Nanobody design notes: single-stranded DNA-binding protein

Target, single-stranded DNA-binding protein: MPELKSWERSQICGNIGSVEVKRSREQTPYIEMRVCVDRHSGGNKQAVWYKVLMFGTMARDGEALKARYTIGRQVIVEGRPQNEAYKKGDGSAGLDQAIIAISMPELVGSRQQAKAA

Starting nanobody: QVQLVESGGGLVQAGGSLRLSCAASERTSDIFEMGWFRQAPGKEREFVAAIFIYGGLTDYADSVKGRFTISRDNNKNTISLQMNSLKPEDTAVYYCAALGFGKLRPGESGYDHWGQGTQVTVSS

Computed backbone of the complex, before any changes:
């Protein structure tokens, strides 16, 4: 019997707020994409921002990616969650919600308005 | 620690084929991507092909598209590079490389495990 392994997977669908091409200290490109997910609960609306990180060869051509993933477009992102707690300036806890994409974010064919941050 | 071992290199005439293999050590469950790079004498190391461990997405350098195929054997954490229609320009040392999940953070990135390399020589 093969040994069971733990894993985590997250999937979100939201709108692109920004796409940044960045480089590591070793000059390897990676993409930092911010995606807004609107949550609705009890008549309330809350914008939740996710940092979507694209590493490896999916991030190799950053200019092509910026041309593909334009602000306001709707995307489905699947990846490994990488949330990090941090301390805000007032001493309270904050949560940096991030997803390491394991596949190319999927563009949804419908037109979408850009979301305000 | 991940260890990578290449095999399958050698001498082949132009137009021929070779298949490279790379086996990763048993601590490979945290590998995000594996790939092949090559370095010809006097040149910088260049990307050849990569495969994402989850989902099997592949990517290739323009110079090898249509001729090279990267694939993965899930049972052994082994990747292969089938190289067809080889040209003298493909002559290089081919390196297997791996990118682990532990290195996927803003400001930190890059293939963090490398094999020793295997020589591929294509004669005309």
């Amino acid at each position: 019997m093969p040994e069971l392994k733990s894993w985590e997977r997250s999937q979100i669908c939201g709108n692109i707020g920004s796409v940044e091409v960045k480089r590591s200290r070793e000059q390897t490109p990676y993409i930092e994409m911010r995606v807004c997910v609107d949550r609705h609960s009890g008549g309330n609306k809350q914008a939740v921002w996710y940092k979507v990180l694209m590493f490896g060869t999916m991030a190799r051509d950053g200019e092509a990616l910026k041309a593909r993933y334009t602000i306001g477009r709707q995307v489905i992102v699947e990846g490994r969650p990488q949330n990090e707690a941090y301390k805000k300036g007032d001493g309270s806890a904050g949560l940096d919600q991030a997803i390491i994409a394991i596949s190319m974010p999927e563009l949804v064919g419908s037109r979408q308005q850009a979301k305000a941050a | 620690q991940v260890q990578l071992v290449e095999s399958g290199g050698g001498l082949v005439q132009a137009g021929g084929s070779l298949r490279l293999s790379c086996a990763a050590s048993e601590r490979t469950s945290d590998i995000f991507e594996m790939g092949w790079f090559r370095q010809a004498p006097g040149k910088e190391r260049e990307f050849v092909a990569a495969i994402f461990i989850y989902g099997g997405l592949t990517d290739y350098a323009d110079s090898v598209k249509g001729r090279f195929t990267i694939s993965r054997d899930n049972n052994k954490n082994t990747i292969s590079l089938q190289m067809n229609s080889l040209k003298p320009e493909d002559t290089a040392v081919y390196y297997c490389a791996a990118l682990g999940f532990g290195k996927l953070r803003p400001g930190e990135s890059g293939y963090d495990h490398w094999g020793q390399g295997t020589q591929v020589t294509v004669s005309s």

Residues were numbered sequentially along each chain, not by an antibody scheme. At the start, the binder's CDR1 and CDR2 lay against the target's Phe55, Ile102 and the helix bearing Thr57, Met58 and Arg60, while CDR3 reached across to the target's Ser24, Arg25 and Tyr30. All structures and binding effects here were computed and would need experimental confirmation. Each trial made swaps in the binder and was compared with the parent sequence, the best design up to that point.

Trial 1. Leu104→Tyr, Arg105→Met, Gly107→Asp and Glu108→Leu were flagged together for a predicted affinity loss. The variant could not be placed reliably on the target. In the parent, Leu104 had rested against the target's Phe55 and Ile100, Gly107 had made backbone hydrogen bonds to its Arg25 and Tyr30, and Glu108 had paired with Arg25. Arg105 had made little contact. Crowding and a lost salt bridge were plausible causes, but could not be separated.

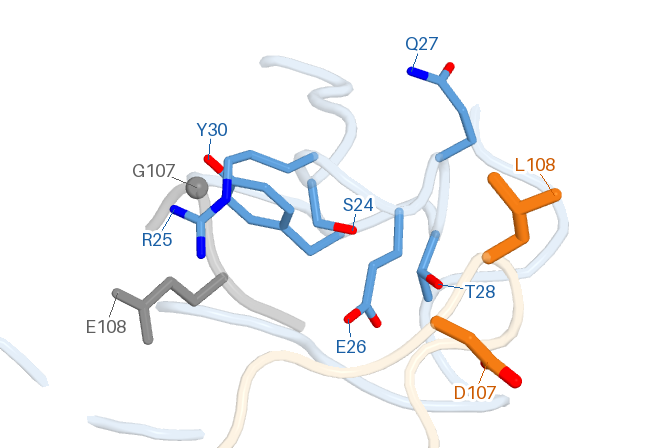
Glu108→Leu and Gly107→Asp laid onto the earlier pose near the target's Ser24, Arg25 and Tyr30, with old side chains gray, new ones orange and target residues blue. Here and below, any dashes link polar atoms that lie close in one sampled model; the text follows the consensus of the predictions, so the two can differ.

Trial 2. For Asp30→Glu, Tyr54→Asp, Leu99→Phe and Leu104→Ile, the predicted change in binding was a decrease. Again no dependable pose emerged. The binder's Asp30 and Leu99 had been marginal to the interface, whereas Tyr54 had covered the target's Ile102. Putting a carboxylate beside that hydrocarbon side chain may have hurt, as may reshaping Leu104. The parent stayed.

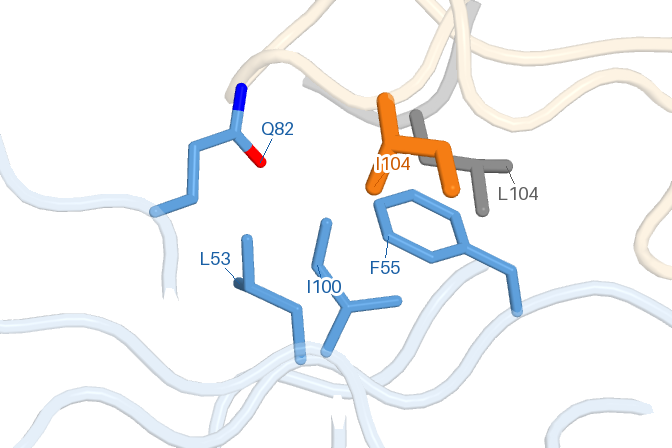
Leu104→Ile with the target's Leu53, Phe55, Gln82 and Ile100.

Trial 3. Phe32→Tyr was expected to leave the strength of the complex about unchanged. The ring still lay against the target's Phe55 and Ile102, and the added hydroxyl allowed hydrogen bonds to the backbone of its Phe55 and Ala101. The binder's Phe101 also picked up the target's Ile102. These gains may only have repaid the cost of stripping water from the hydroxyl. The swap was not kept.

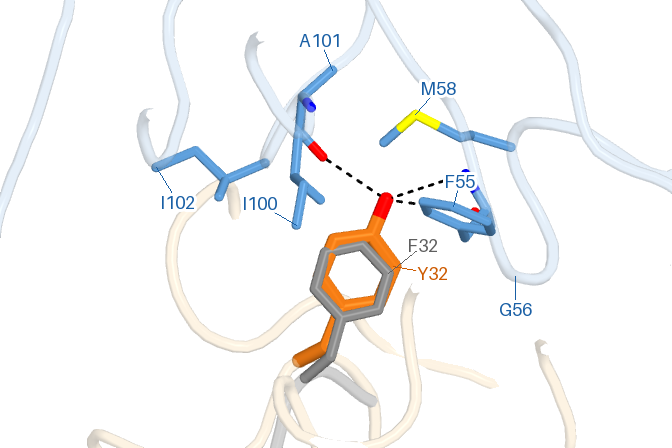
Phe32→Tyr with the target's Phe55, Ala101 and Ile102.

Trial 4. Phe32→Tyr, Phe52→Leu, Glu108→Arg and Gly110→Glu drew a flag for a large predicted affinity gain. Tyr32 made the same backbone hydrogen bonds, now packing against the target's Phe55 and Ile100. Leu52 kept the target's Met58 but left Thr57. Arg108 gave up the salt bridge to the target's Arg25 and only grazed Ser24, while Glu110 sat near the like-charged target Glu26. Elsewhere, the binder's Ser29 and Gly55 gained hydrogen bonds to the target's Arg80 and Ile102, respectively, and Gly107 lost its bond to Arg25. Against the target's Thr57, the binder's Leu57 replaced Phe47 and Ala50. These mixed changes did not explain so large a gain, and no single swap could be credited. All four entered the parent sequence.

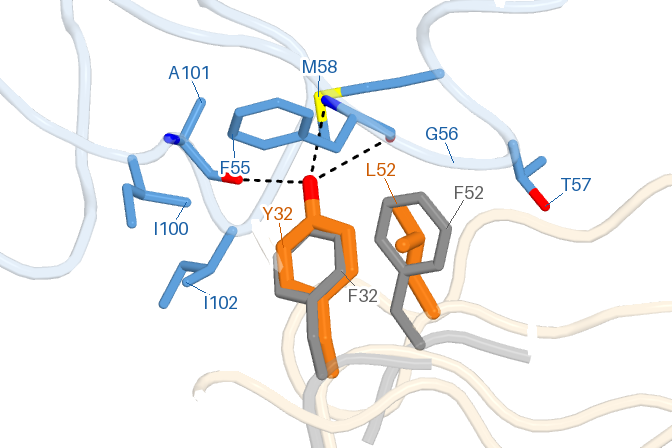
Phe32→Tyr and Phe52→Leu with the target's Phe55, Thr57, Met58, Ile100 and Ala101.

Trial 5. With Tyr32→Arg, Gly55→Arg, Leu104→Phe and Ser109→Tyr, computed binding fell sharply. The variant had no trustworthy pose. In the parent, the binder's Tyr32, Leu104 and Ser109 had all touched the target's Phe55, and Gly55 had bonded backbone to backbone with its Ile102. Added charge and bulk probably suited this nonpolar patch poorly. None of the swaps was kept.

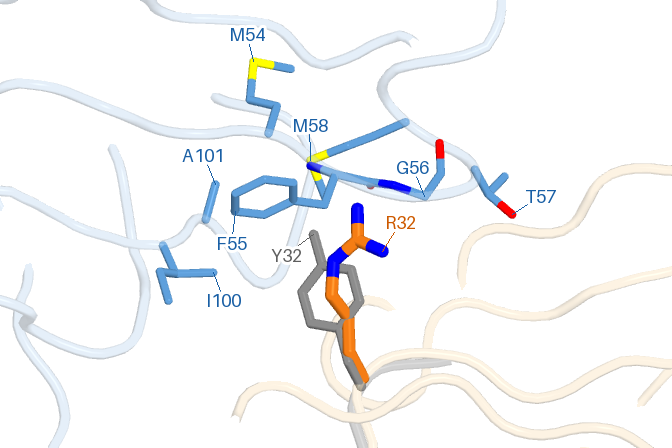
Tyr32→Arg laid onto the earlier pose, with the target's Phe55, Ile100 and Ala101.

Trial 6. Ser29→Ile, Gly55→Tyr, Leu104→Gln and Tyr111→Phe were expected to weaken the complex greatly. The binder's position was again uncertain. Gln104 put a polar amide where leucine had met the target's Phe55 and Ile100, and the binder's Ser29 and Gly55, both backbone hydrogen bonders, became much larger. Tyr111 had only brushed the target's Arg60. The cause could not be isolated, and the parent stayed.

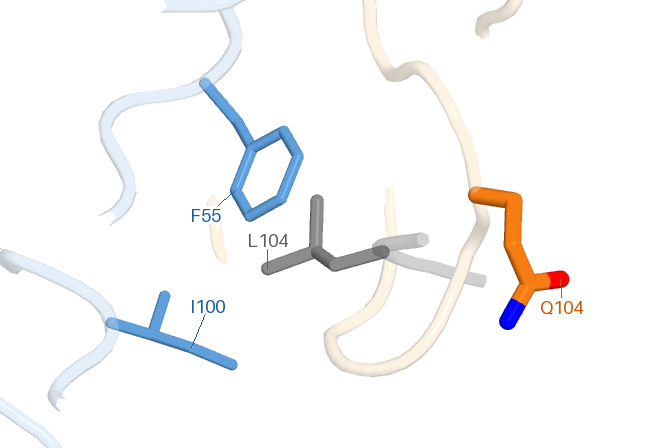
Leu104→Gln laid onto the earlier pose, with the target's Phe55 and Ile100.

Trial 7. Tyr32→Phe was flagged for a likely loss of modelled affinity. Without the hydroxyl, the bonds to the backbone of the target's Phe55 and Ala101 disappeared, and the ring traded Ile100 for Met58. The binder's Glu33 also lost its packing against the target's Gly56 and Thr57. The hydroxyl had been neutral in trial 3, so its value apparently depended on the accompanying swaps. Tyr32 was retained.

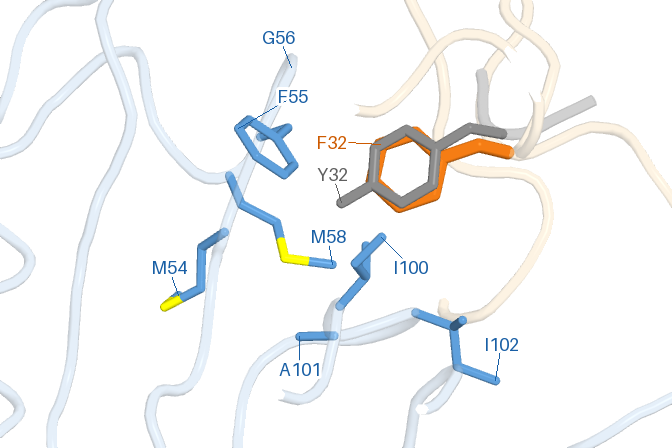
Tyr32→Phe with the target's Phe55, Met58, Ile100 and Ala101.

Trial 8. For Phe101→Val, predicted binding showed essentially no change. The ring had lain against the target's Arg80, Ile100 and Ile102, whereas valine scarcely reached Arg80, and the binder's Ser29 lost its hydrogen bond to that arginine. Despite its extent, this packing seemed to contribute little. The parent kept Phe101.

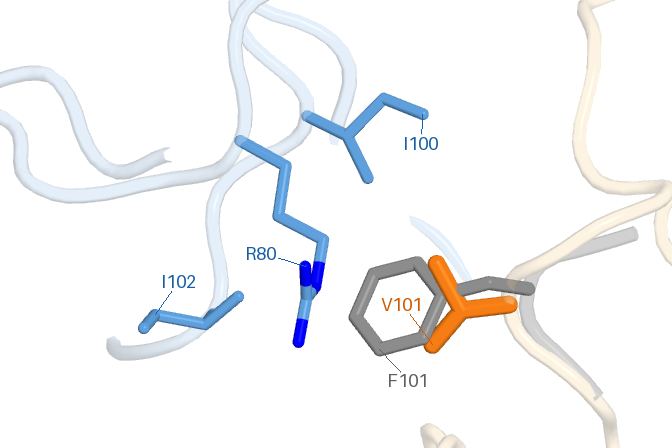
Phe101→Val with the target's Arg80, Ile100 and Ile102.

Trial 9. Gly55→Ser was expected to strengthen the complex. The glycine's backbone hydrogen bond to the target's Ile102 gave way to contact between the serine and the target's Ser103. That exchange did not obviously account for the gain, though serine may have made CDR2 less flexible while adding little bulk. Ser55 was carried forward.

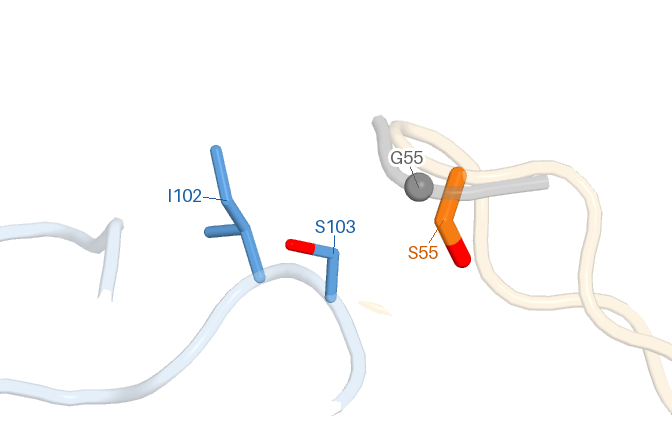
Gly55→Ser with the target's Ile102 and Ser103.

Trial 10. Ser109→Pro was flagged for a predicted affinity gain. Serine had packed only against the target's Phe55, while proline also reached its Ser24, Thr28 and Tyr30. Proline's nonpolar ring sits well against aromatic side chains and restricts the backbone, so it may have both filled this spot and steadied CDR3. Pro109 joined the parent sequence.

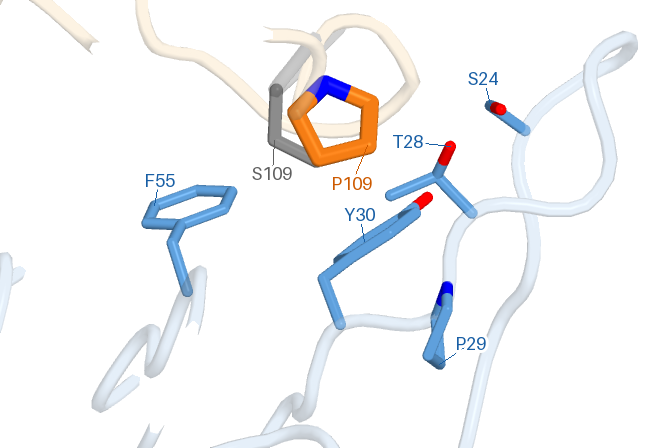
Ser109→Pro with the target's Ser24, Thr28, Tyr30 and Phe55.

Trial 11. For Glu110→Gly, the computed change in binding was a large decrease. In the current parent, Glu110 had hydrogen-bonded to the target's Ser24 and Thr28 and lain against its Glu26 and Thr28. Glycine kept only a faint contact with Thr28. The lost interactions apparently outweighed any relief from repulsion by Glu26, so Glu110 stayed.

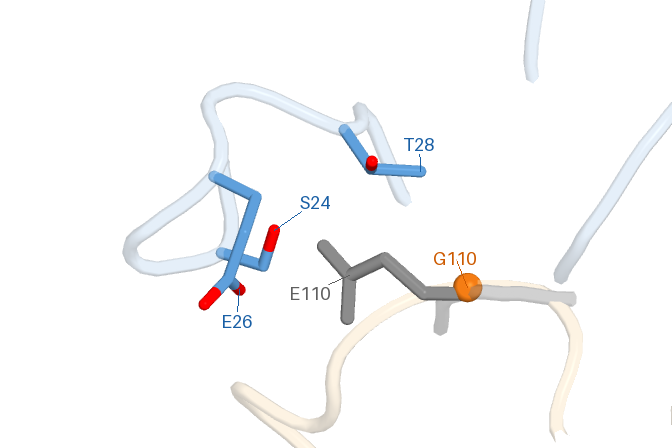
Glu110→Gly with the target's Ser24, Glu26 and Thr28.

Trial 12. Ser29→Thr, Ala50→Tyr, Leu99→Met and Gly107→Asn were expected to weaken the complex substantially. The binder adopted a different pose. Its Gly107 had made a backbone hydrogen bond to the target's Tyr30, but Asn107 merely grazed the target's Thr57. The other three positions had little or no contact before or after. Added bulk at binder position 50 or 107 may have disrupted the original fit. The set was dropped.

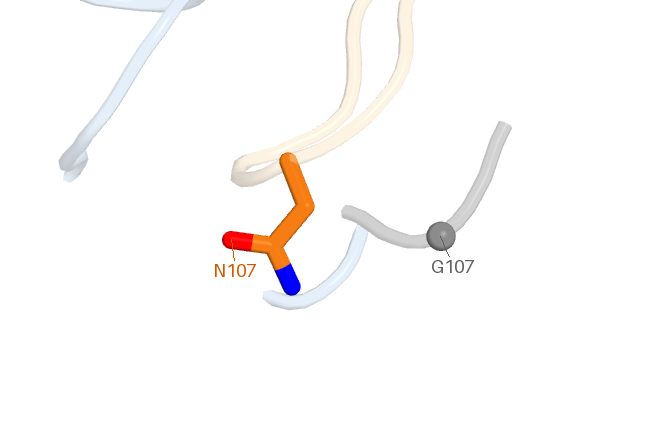
Gly107→Asn, with the old binder laid onto the new pose and no target residue near enough to be drawn.

Trial 13. Glu110→Asp drew a flag for a predicted affinity loss. Aspartate kept the hydrogen bonds to the target's Ser24 and Thr28 and still touched Glu26, with less apparent charge conflict, but no longer packed against Thr28. The loss was smaller than with glycine, suggesting that both the hydrogen bonds and glutamate's extra methylene mattered. Glu110 was retained.

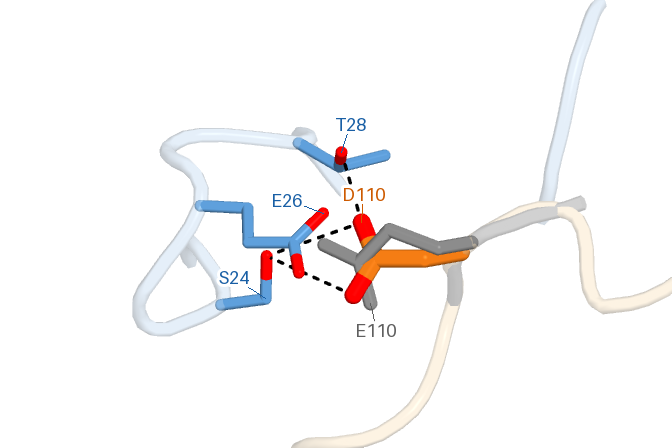
Glu110→Asp with the target's Ser24, Glu26 and Thr28.

Trial 14. For Asp59→Gln, predicted binding decreased. Both side chains rested against the target's Thr57 and Arg60, but the neutral amide could not form aspartate's salt bridge with Arg60. Since the packing survived, the missing charge was the likeliest cause. Asp59 stayed.

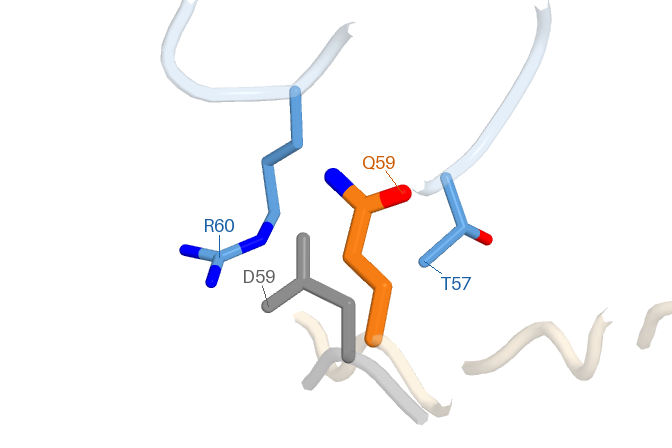
Asp59→Gln with the target's Thr57 and Arg60.

Trial 15. Pro106→Leu was expected to weaken the complex considerably. Proline had nestled against the target's Tyr30 and Leu53. The variant took a different pose, in which Leu106 instead touched the target's Ile102 and hydrogen-bonded to its backbone. As both residues are nonpolar, proline's compact shape or its hold on the loop probably mattered. The swap was not kept.

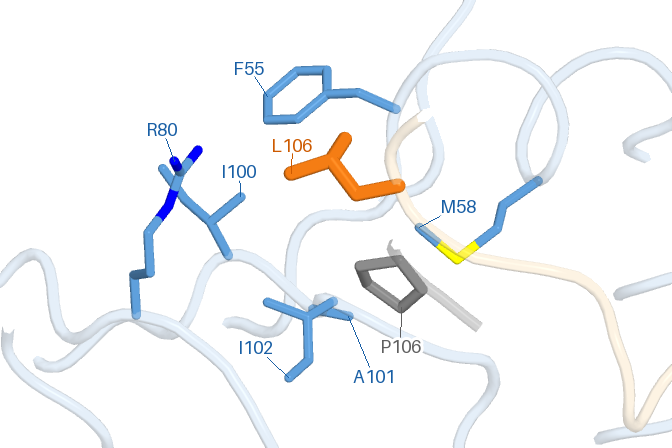
Pro106→Leu, with the old binder laid onto the new pose, beside the target's Phe55, Ile100 and Ile102.

The best design came from trial 10 and carried Phe32→Tyr, Phe52→Leu, Gly55→Ser, Glu108→Arg, Ser109→Pro and Gly110→Glu. Its interface was modelled with confidence, and its predicted binding was far better than at the start.

Final nanobody: QVQLVESGGGLVQAGGSLRLSCAASERTSDIYEMGWFRQAPGKEREFVAAILIYSGLTDYADSVKGRFTISRDNNKNTISLQMNSLKPEDTAVYYCAALGFGKLRPGRPEYDHWGQGTQVTVSS

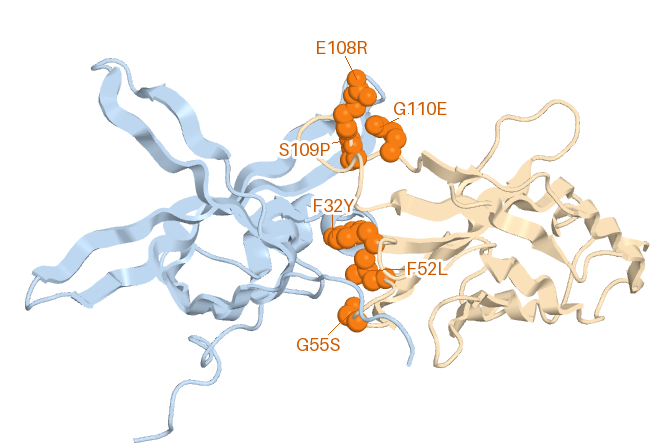
The whole final complex, with the target pale blue, the binder pale orange and side chains that differ from the start as orange spheres.

For this target, the predictions favored nonpolar cover around its Phe55 and Tyr30, bordered by well-placed polar groups. In CDR3, that meant proline at 106 against the target's Tyr30 and Leu53, proline at 109 against its Tyr30 and Phe55, and a full-length glutamate at 110 reaching its Ser24 and Thr28. In CDR1, tyrosine at 32 bonded to the target backbone, an advantage seen only alongside other swaps. In CDR2, the predictions favored a small serine at 55 beside the target's Ser103 and an acidic side chain at 59 opposite its Arg60. The binder's Glu33 bonded to the target's Thr57 but was never varied, Leu52 and Arg108 were never tested alone, and position 101 tolerated a smaller side chain.

The predictions argued against shortening the binder's Glu110, neutralizing Asp59, replacing Pro106 with leucine or removing the Tyr32 hydroxyl from the improved design. Every variant that altered the binder's Leu104 or Gly107 also fared worse, although always with other swaps present, so keeping both was the cautious reading.